Nanobody replacements against a Vibrio TusA family protein

The target is a sulfurtransferase TusA family protein from Vibrio.

Target sequence: MKPYILNLREERCPMALLRAKREHANSGGRAFIILIRDLSSLSDIVRFFEKHNVLVHVEERQDHYVLTVSNKRSYLDV

Starting nanobody: EVQLLESGGGEVQPGGSLRLSCAASGFTTIPLGMSWYRQAPGKQREWVSIIRLSGSTDYAESVKGRFTISRDNAKNTLYLQMSSLRAEDTAVYYCARSDTTVIRPDNERYYDYWGQGTLVTVKP

Backbone model:
Amino acid sequence: MKPYILNLREERCPMALLRAKREHANSGGRAFIILIRDLSSLSDIVRFFEKHNVLVHVEERQDHYVLTVSNKRSYLDV
Amino acid sequence: EVQLLESGGGEVQPGGSLRLSCAASGFTTIPLGMSWYRQAPGKQREWVSIIRLSGSTDYAESVKGRFTISRDNAKNTLYLQMSSLRAEDTAVYYCARSDTTVIRPDNERYYDYWGQGTLVTVKP
Repeated sequence: MKPYILNLREERCPMALLRAKREHANSGGRAFIILIRDLSSLSDIVRFFEKHNVLVHVEERQDHYVLTVSNKRSYLDV
Repeated sequence: EVQLLESGGGEVQPGGSLRLSCAASGFTTIPLGMSWYRQAPGKQREWVSIIRLSGSTDYAESVKGRFTISRDNAKNTLYLQMSSLRAEDTAVYYCARSDTTVIRPDNERYYDYWGQGTLVTVKP
């Protein structure tokens, strides 16, 4: 199953964070991908997911970041 | 090839200070959390401090007020400034890196990469 891609490369906070929150809620906790250019906005989004115990992985591309939001917490439940 | 390399360890008198460094190379990911751990002879490895992507920091109770974690993103380097050193701080100090969010920093399973360690000896 391919995850949904939320393209925020032209967005900044607060709107970038609002859209990330909305997608997380709409996905029902399913994994999705965020594309974002602004590092400060990326940091705010990551902090939100940390507070909500959501696993996030970030890869750097040439001109943006790829944020993978995962619902998997298997190694937390050891 | 990815690498974490610690340096700055050495011998110091009680009450002294040291600054540890951890240089990261070869990574294509952004670290979501970087931690210092330490292992004294005959003891389990224990968490010391974390800095997260957001800049948020946290410390083990035993080092609060004496140790400061920081980073230089331009140099891909993590630091630990240690002050008011005590004999019980003698240990091999390890740098650890997670490419995912770290919810419980004292759980070693969060960390995907580890350095080889640098020895800190606080003389009796």

All structures and binding changes described here are computational predictions, not experimental observations.

The first mutant is S54W, in CDR2 (numbering is sequential along each chain), where the binder's Ser54 rests against target Arg47. The replacement is predicted to strengthen binding. Trp54 spans target Val46, Arg47 and Glu50, probably because a broad ring covers a helix face that serine can only touch. Binder Leu53 also gains contact with target Ser43, and binder Val102 a backbone hydrogen bond to Glu50. This mutant becomes the incumbent.

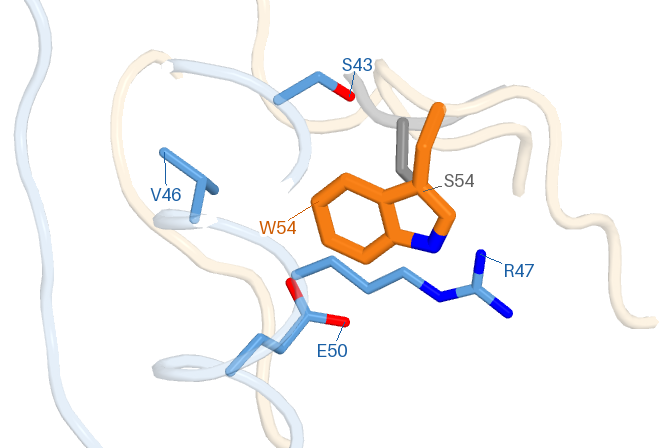
S54W, with the old side chain in gray, the new one in orange, and target Ser43, Val46, Arg47 and Glu50 in blue. Here and below, any dashes link polar atoms that lie close in one sampled model; the discussion ignores those that don't recur across predictions.

T29S alters a CDR1 threonine that grazes target Val58, Glu59 and Glu60. Predicted binding is essentially unchanged, and the incumbent stays. Serine makes the same faint contacts, so the methyl group seems to matter little.

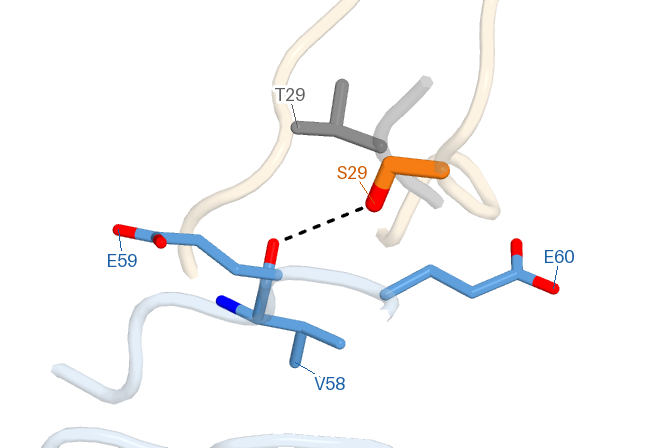
T29S beside target Val58, Glu59 and Glu60.

In CDR3, I103P replaces an isoleucine lying against target Asn53 and Leu55. It is predicted to weaken binding greatly. No reliable pose emerges, but proline may both remove packing and restrict the loop's backbone.

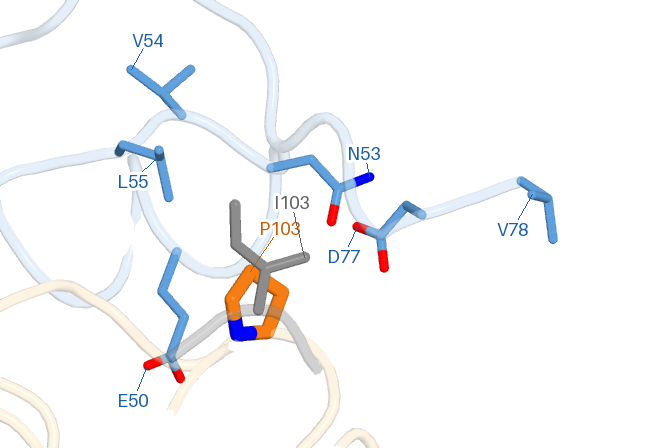
I103P with nearby target residues, including Asn53, Val54 and Leu55.

I30V shortens the CDR1 residue that contacts target Tyr65. Binding is predicted to stay about level, so Ile30 is kept. Valine still reaches Tyr65, which suggests that either branched hydrophobic side chain serves.

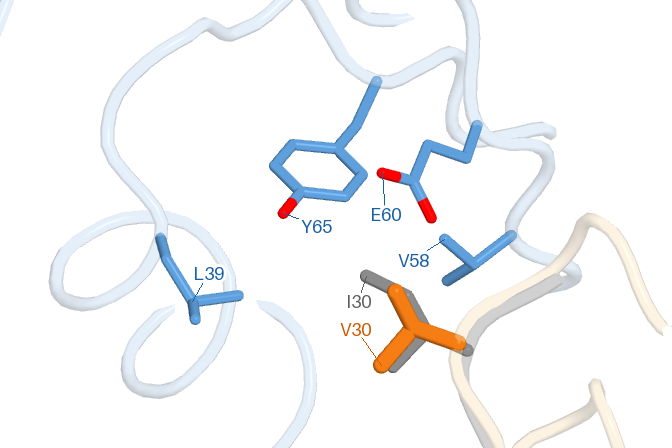
I30V among target Leu39, Val58, Glu60 and Tyr65.

Next is L32E, at a CDR1 leucine that sits against target Val46 and Val58. A large weakening of binding is predicted, and the mutant cannot be placed with confidence. Burying a carboxylate between two valines is probably costly.

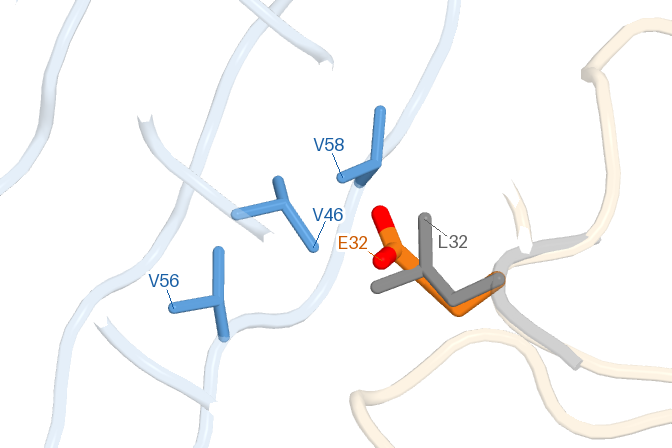
L32E laid onto the incumbent's pose, with target Val46, Val56 and Val58.

R52N changes the CDR2 arginine that lies against target Glu50 and forms a salt bridge with it. This is predicted to weaken binding sharply. The pose is uncertain, but short, neutral asparagine cannot supply the charge pair, a likely cause.

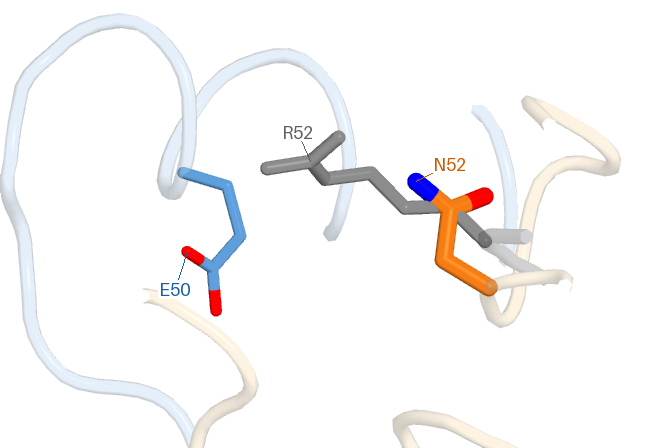
R52N beside target Glu50.

T100Y replaces a CDR3 threonine that touches target Leu55 and hydrogen-bonds to His57. The mutant is predicted to weaken binding. Tyr100 contacts both residues but lacks the hydrogen bond. Binder Asp99 also loses its backbone bond to target Val58, and binder Ile103 its contact with Leu55, as though the ring displaces the loop.

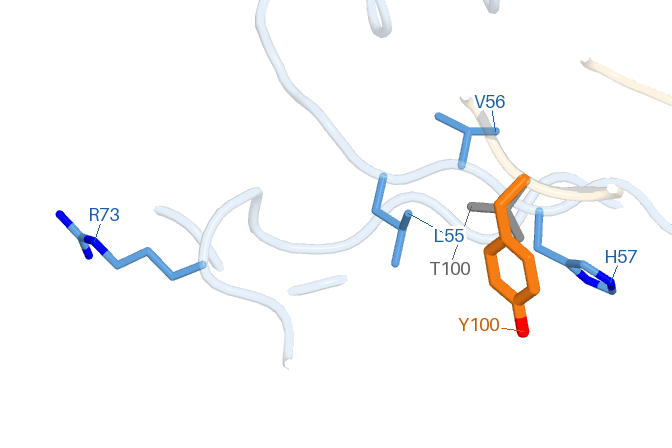
T100Y with target Leu55, Val56, His57 and Arg73.

D99S concerns the neighboring CDR3 aspartate, which makes backbone hydrogen bonds with target His57 and Val58. Binding is predicted to strengthen, and S54W+D99S becomes the incumbent. Serine keeps the same bonds, so the contacts do not explain the gain. One possibility is that a small neutral group gives up its water more cheaply than a carboxylate.

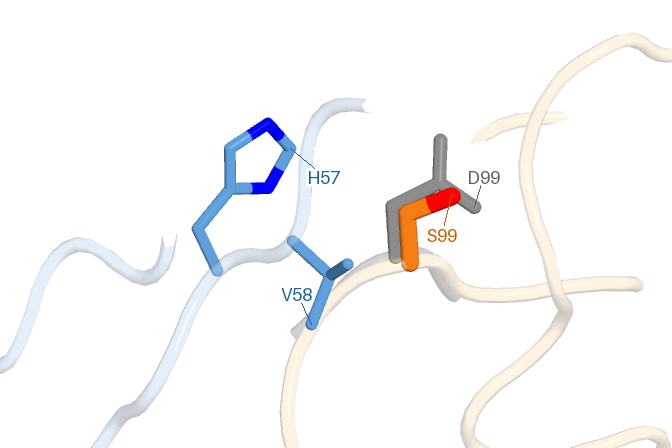
D99S beside target His57 and Val58.

T101Y alters a CDR3 threonine that nestles against target Glu50 and Val56, hydrogen-bonds to the backbone of Val54 and Val56, and pairs its own backbone with Val56. The replacement is predicted to weaken binding severely, and it yields no dependable pose. Tyrosine is probably too large to reproduce these close bonds.

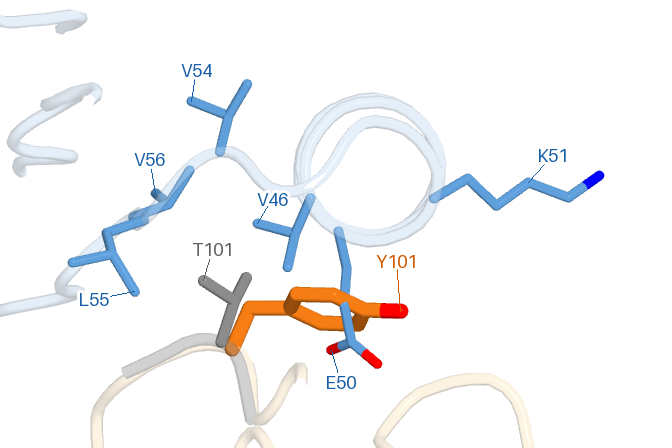
T101Y laid onto the incumbent's pose, with target residues including Glu50, Val54 and Val56.

Y110W enlarges the CDR3 aromatic residue resting on target Leu76. Predicted binding weakens greatly. Trp110 reaches target Leu55 as well as Leu76, but binder Ile103 loses target Val54 and Leu55, and binder Val102 its bond to Glu50. The bigger ring may crowd the rest of the loop.

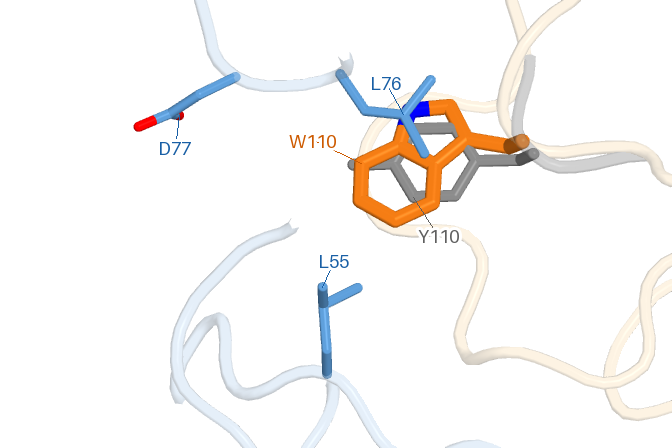
Y110W with target Leu55, Leu76 and Asp77.

T101R returns to the threonine bonded to the backbone of target Val54 and Val56. It is predicted to weaken binding by a wide margin, with no trustworthy placement. Although target Glu50 offers an opposite charge nearby, arginine, like tyrosine, probably cannot fit where threonine does.

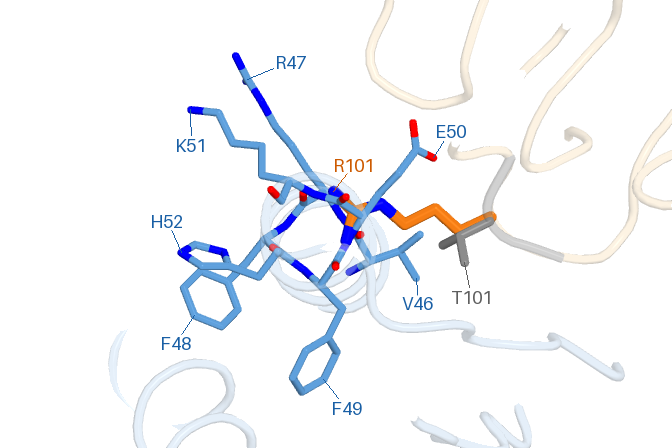
T101R laid onto the incumbent's pose, with target Val46 through His52.

T29R replaces a CDR1 threonine that now only brushes target Glu60. The prediction is that binding weakens. Arg29 skims target His57, Val58 and Glu60 without forming a salt bridge, while binder Tyr110 loses target Leu76. A shift in the binder's seating is possible, though the local contacts give no clear reason.

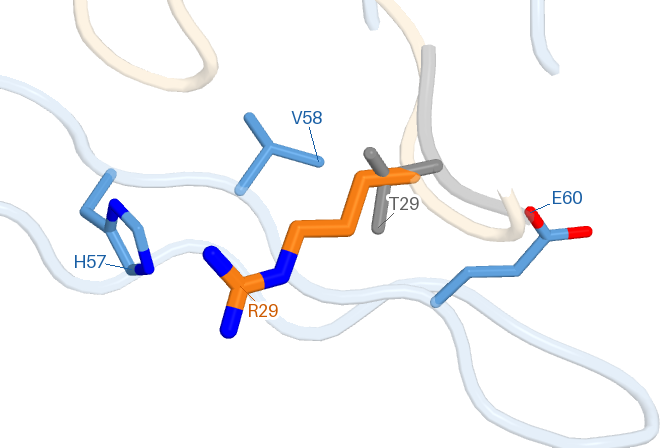
T29R near target His57, Val58 and Glu60.

T28Y changes the adjacent threonine, also in marginal contact with target Glu60. No appreciable change in binding is predicted, and the incumbent stands. Tyr28 stays just as marginal, apparently finding nothing to lie against, and binder Ile103 loses contact with target Val54.

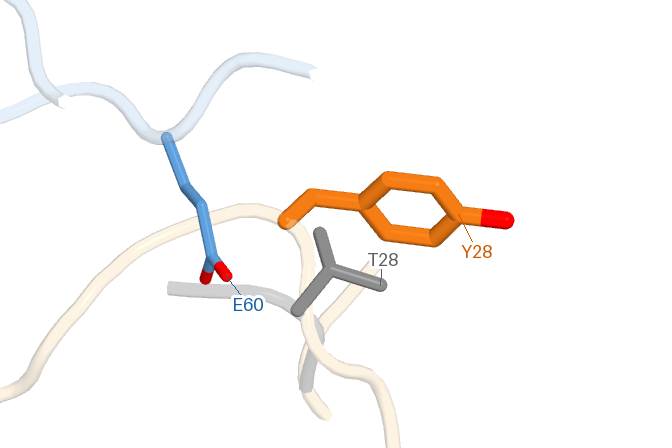
T28Y beside target Glu60.

S99I replaces the CDR3 serine that has backbone hydrogen bonds with target His57 and Val58. This mutant is predicted to weaken binding. Ile99 keeps the Val58 bond but trades the His57 bond for packing. Taken with the aspartate result, this suggests a preference for a small, neutral, polar residue.

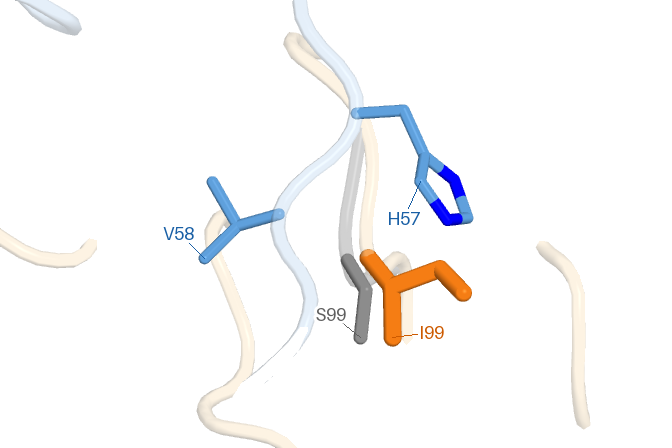
S99I with target His57 and Val58.

Y110V puts a small branched residue in place of the tyrosine on target Leu76. Binding is predicted to weaken steeply. Val110 still touches Leu76, but binder Thr101 and Val102 lose hydrogen bonds to target Val54 and Glu50 respectively, and binder Ile103 leaves Val54. Since tryptophan also costs contacts elsewhere, tyrosine may be the size that supports CDR3.

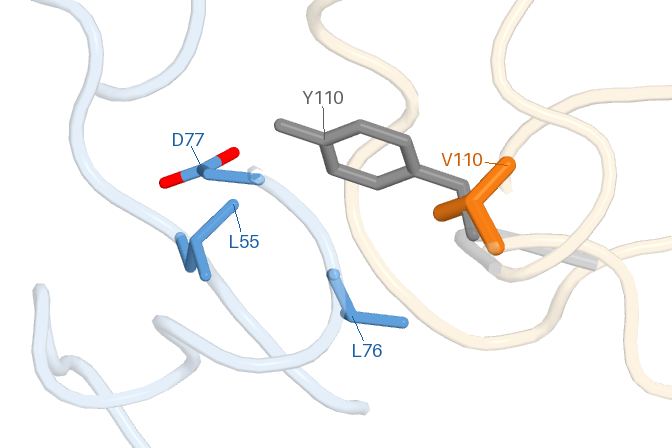
Y110V near target Leu55, Leu76 and Asp77.

W54G removes the CDR2 ring covering target Val46, Arg47 and Glu50. It is predicted to weaken binding. Gly54 scarcely reaches target Ser43 and Arg47, binder Val102 loses its Glu50 bond, and binder Ile103 its Val54 contact. New contacts from binder Leu32 to target Val56 and binder Leu53 to target Val46 apparently cannot make up for the ring.

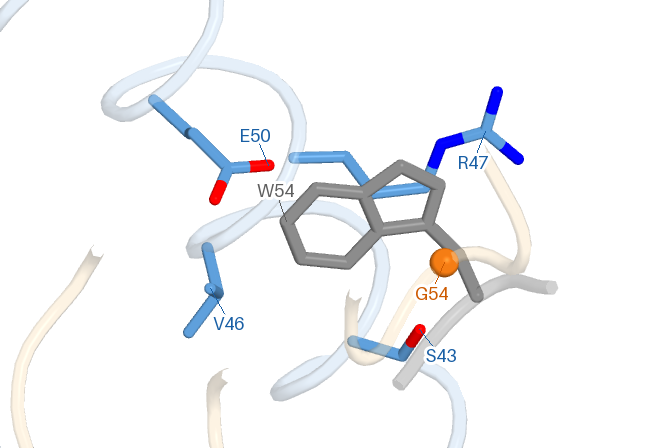
W54G with target Ser43, Val46, Arg47 and Glu50.

L53W enlarges the CDR2 leucine touching target Ser43. The predicted effect is a major weakening of binding. Trp53 adds target Leu39 and Leu42, and CDR1 gains contacts along target Val56 to Val58, including a backbone bond. However, binder Ser99 and Thr100 lose their hydrogen bonds to that strand. The bulk may tilt the binder at the expense of CDR3.

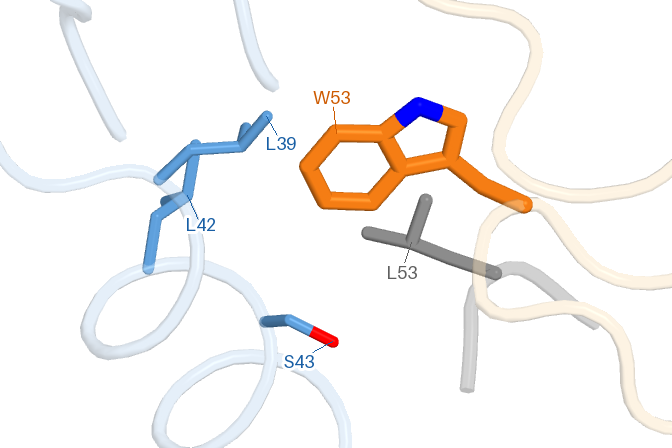
L53W beside target Leu39, Leu42 and Ser43.

R52P revisits the arginine paired with target Glu50. This replacement is predicted to weaken binding drastically and gives no convincing pose. As with asparagine, the missing salt bridge is a likely cause, and proline may also distort CDR2.

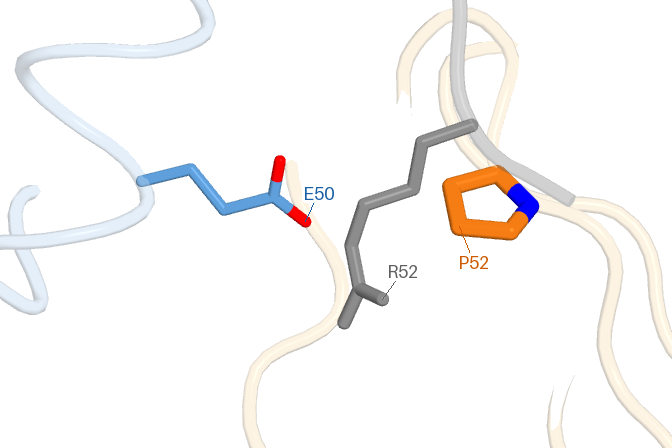
R52P with target Glu50.

W54D puts an acid in place of the tryptophan on target Val46, Arg47 and Glu50. Binding is predicted to weaken greatly. Asp54 contacts Arg47 and forms a salt bridge with it, but the wider coverage is gone, as is binder Val102's bond to Glu50. Repulsion from Glu50 may explain why the drop exceeds that for glycine.

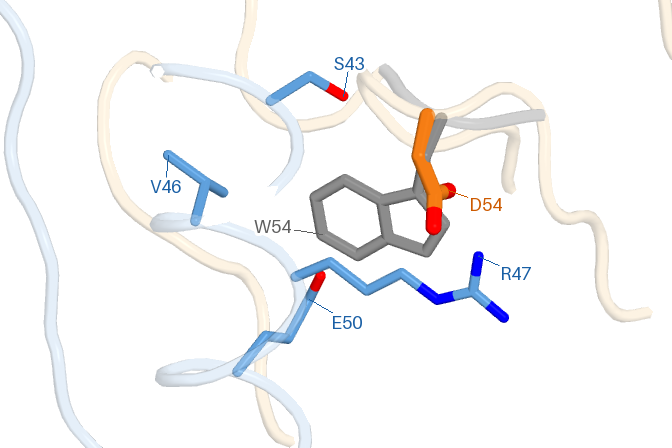
W54D among target Ser43, Val46, Arg47 and Glu50.

The best design overall is S54W+D99S. Together these replacements are predicted to strengthen binding greatly over the start, and the modelled interface is moderately confident.

Final nanobody: EVQLLESGGGEVQPGGSLRLSCAASGFTTIPLGMSWYRQAPGKQREWVSIIRLWGSTDYAESVKGRFTISRDNAKNTLYLQMSSLRAEDTAVYYCARSSTTVIRPDNERYYDYWGQGTLVTVKP

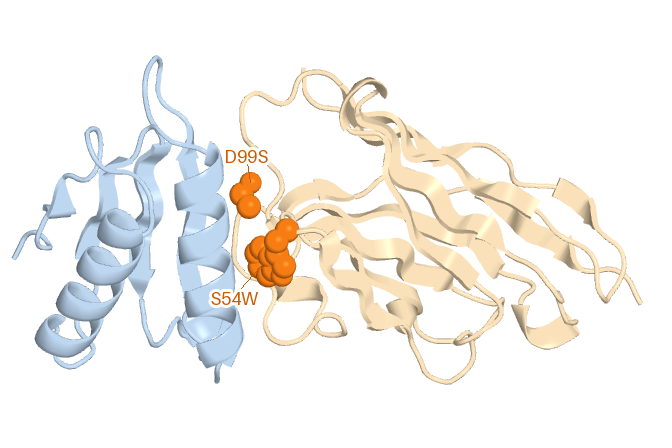
The final complex, with the target in pale blue, the binder in pale orange, and the S54W and D99S side chains as orange spheres.

The predictions favor a binder that covers the target's helix at Val46, Arg47 and Glu50 while hydrogen-bonding along its strand from Leu55 to Val58. On the helix side, they favor a broad aromatic at binder position 54, arginine at 52 to pair with Glu50, and leucine over tryptophan at 53. Hydrophobic binder Leu32 bridges helix and strand, and either isoleucine or valine at 30 suits target Tyr65.

In CDR3, the favored residues are small and polar at 99 to 101 (serine, threonine, threonine), with Ile103 against target Asn53 to Leu55 and Tyr110 on target Leu76. The peripheral binder positions 28 and 29 offer no predicted gain from the replacements tried. The predictions argue against acids at 32 and 54, proline at 52 and 103, arginine at 29, bulk at 99 to 101, and tryptophan or valine at 110. An added contact or salt bridge is not expected to help when it comes at the cost of CDR3's hydrogen bonds to the target.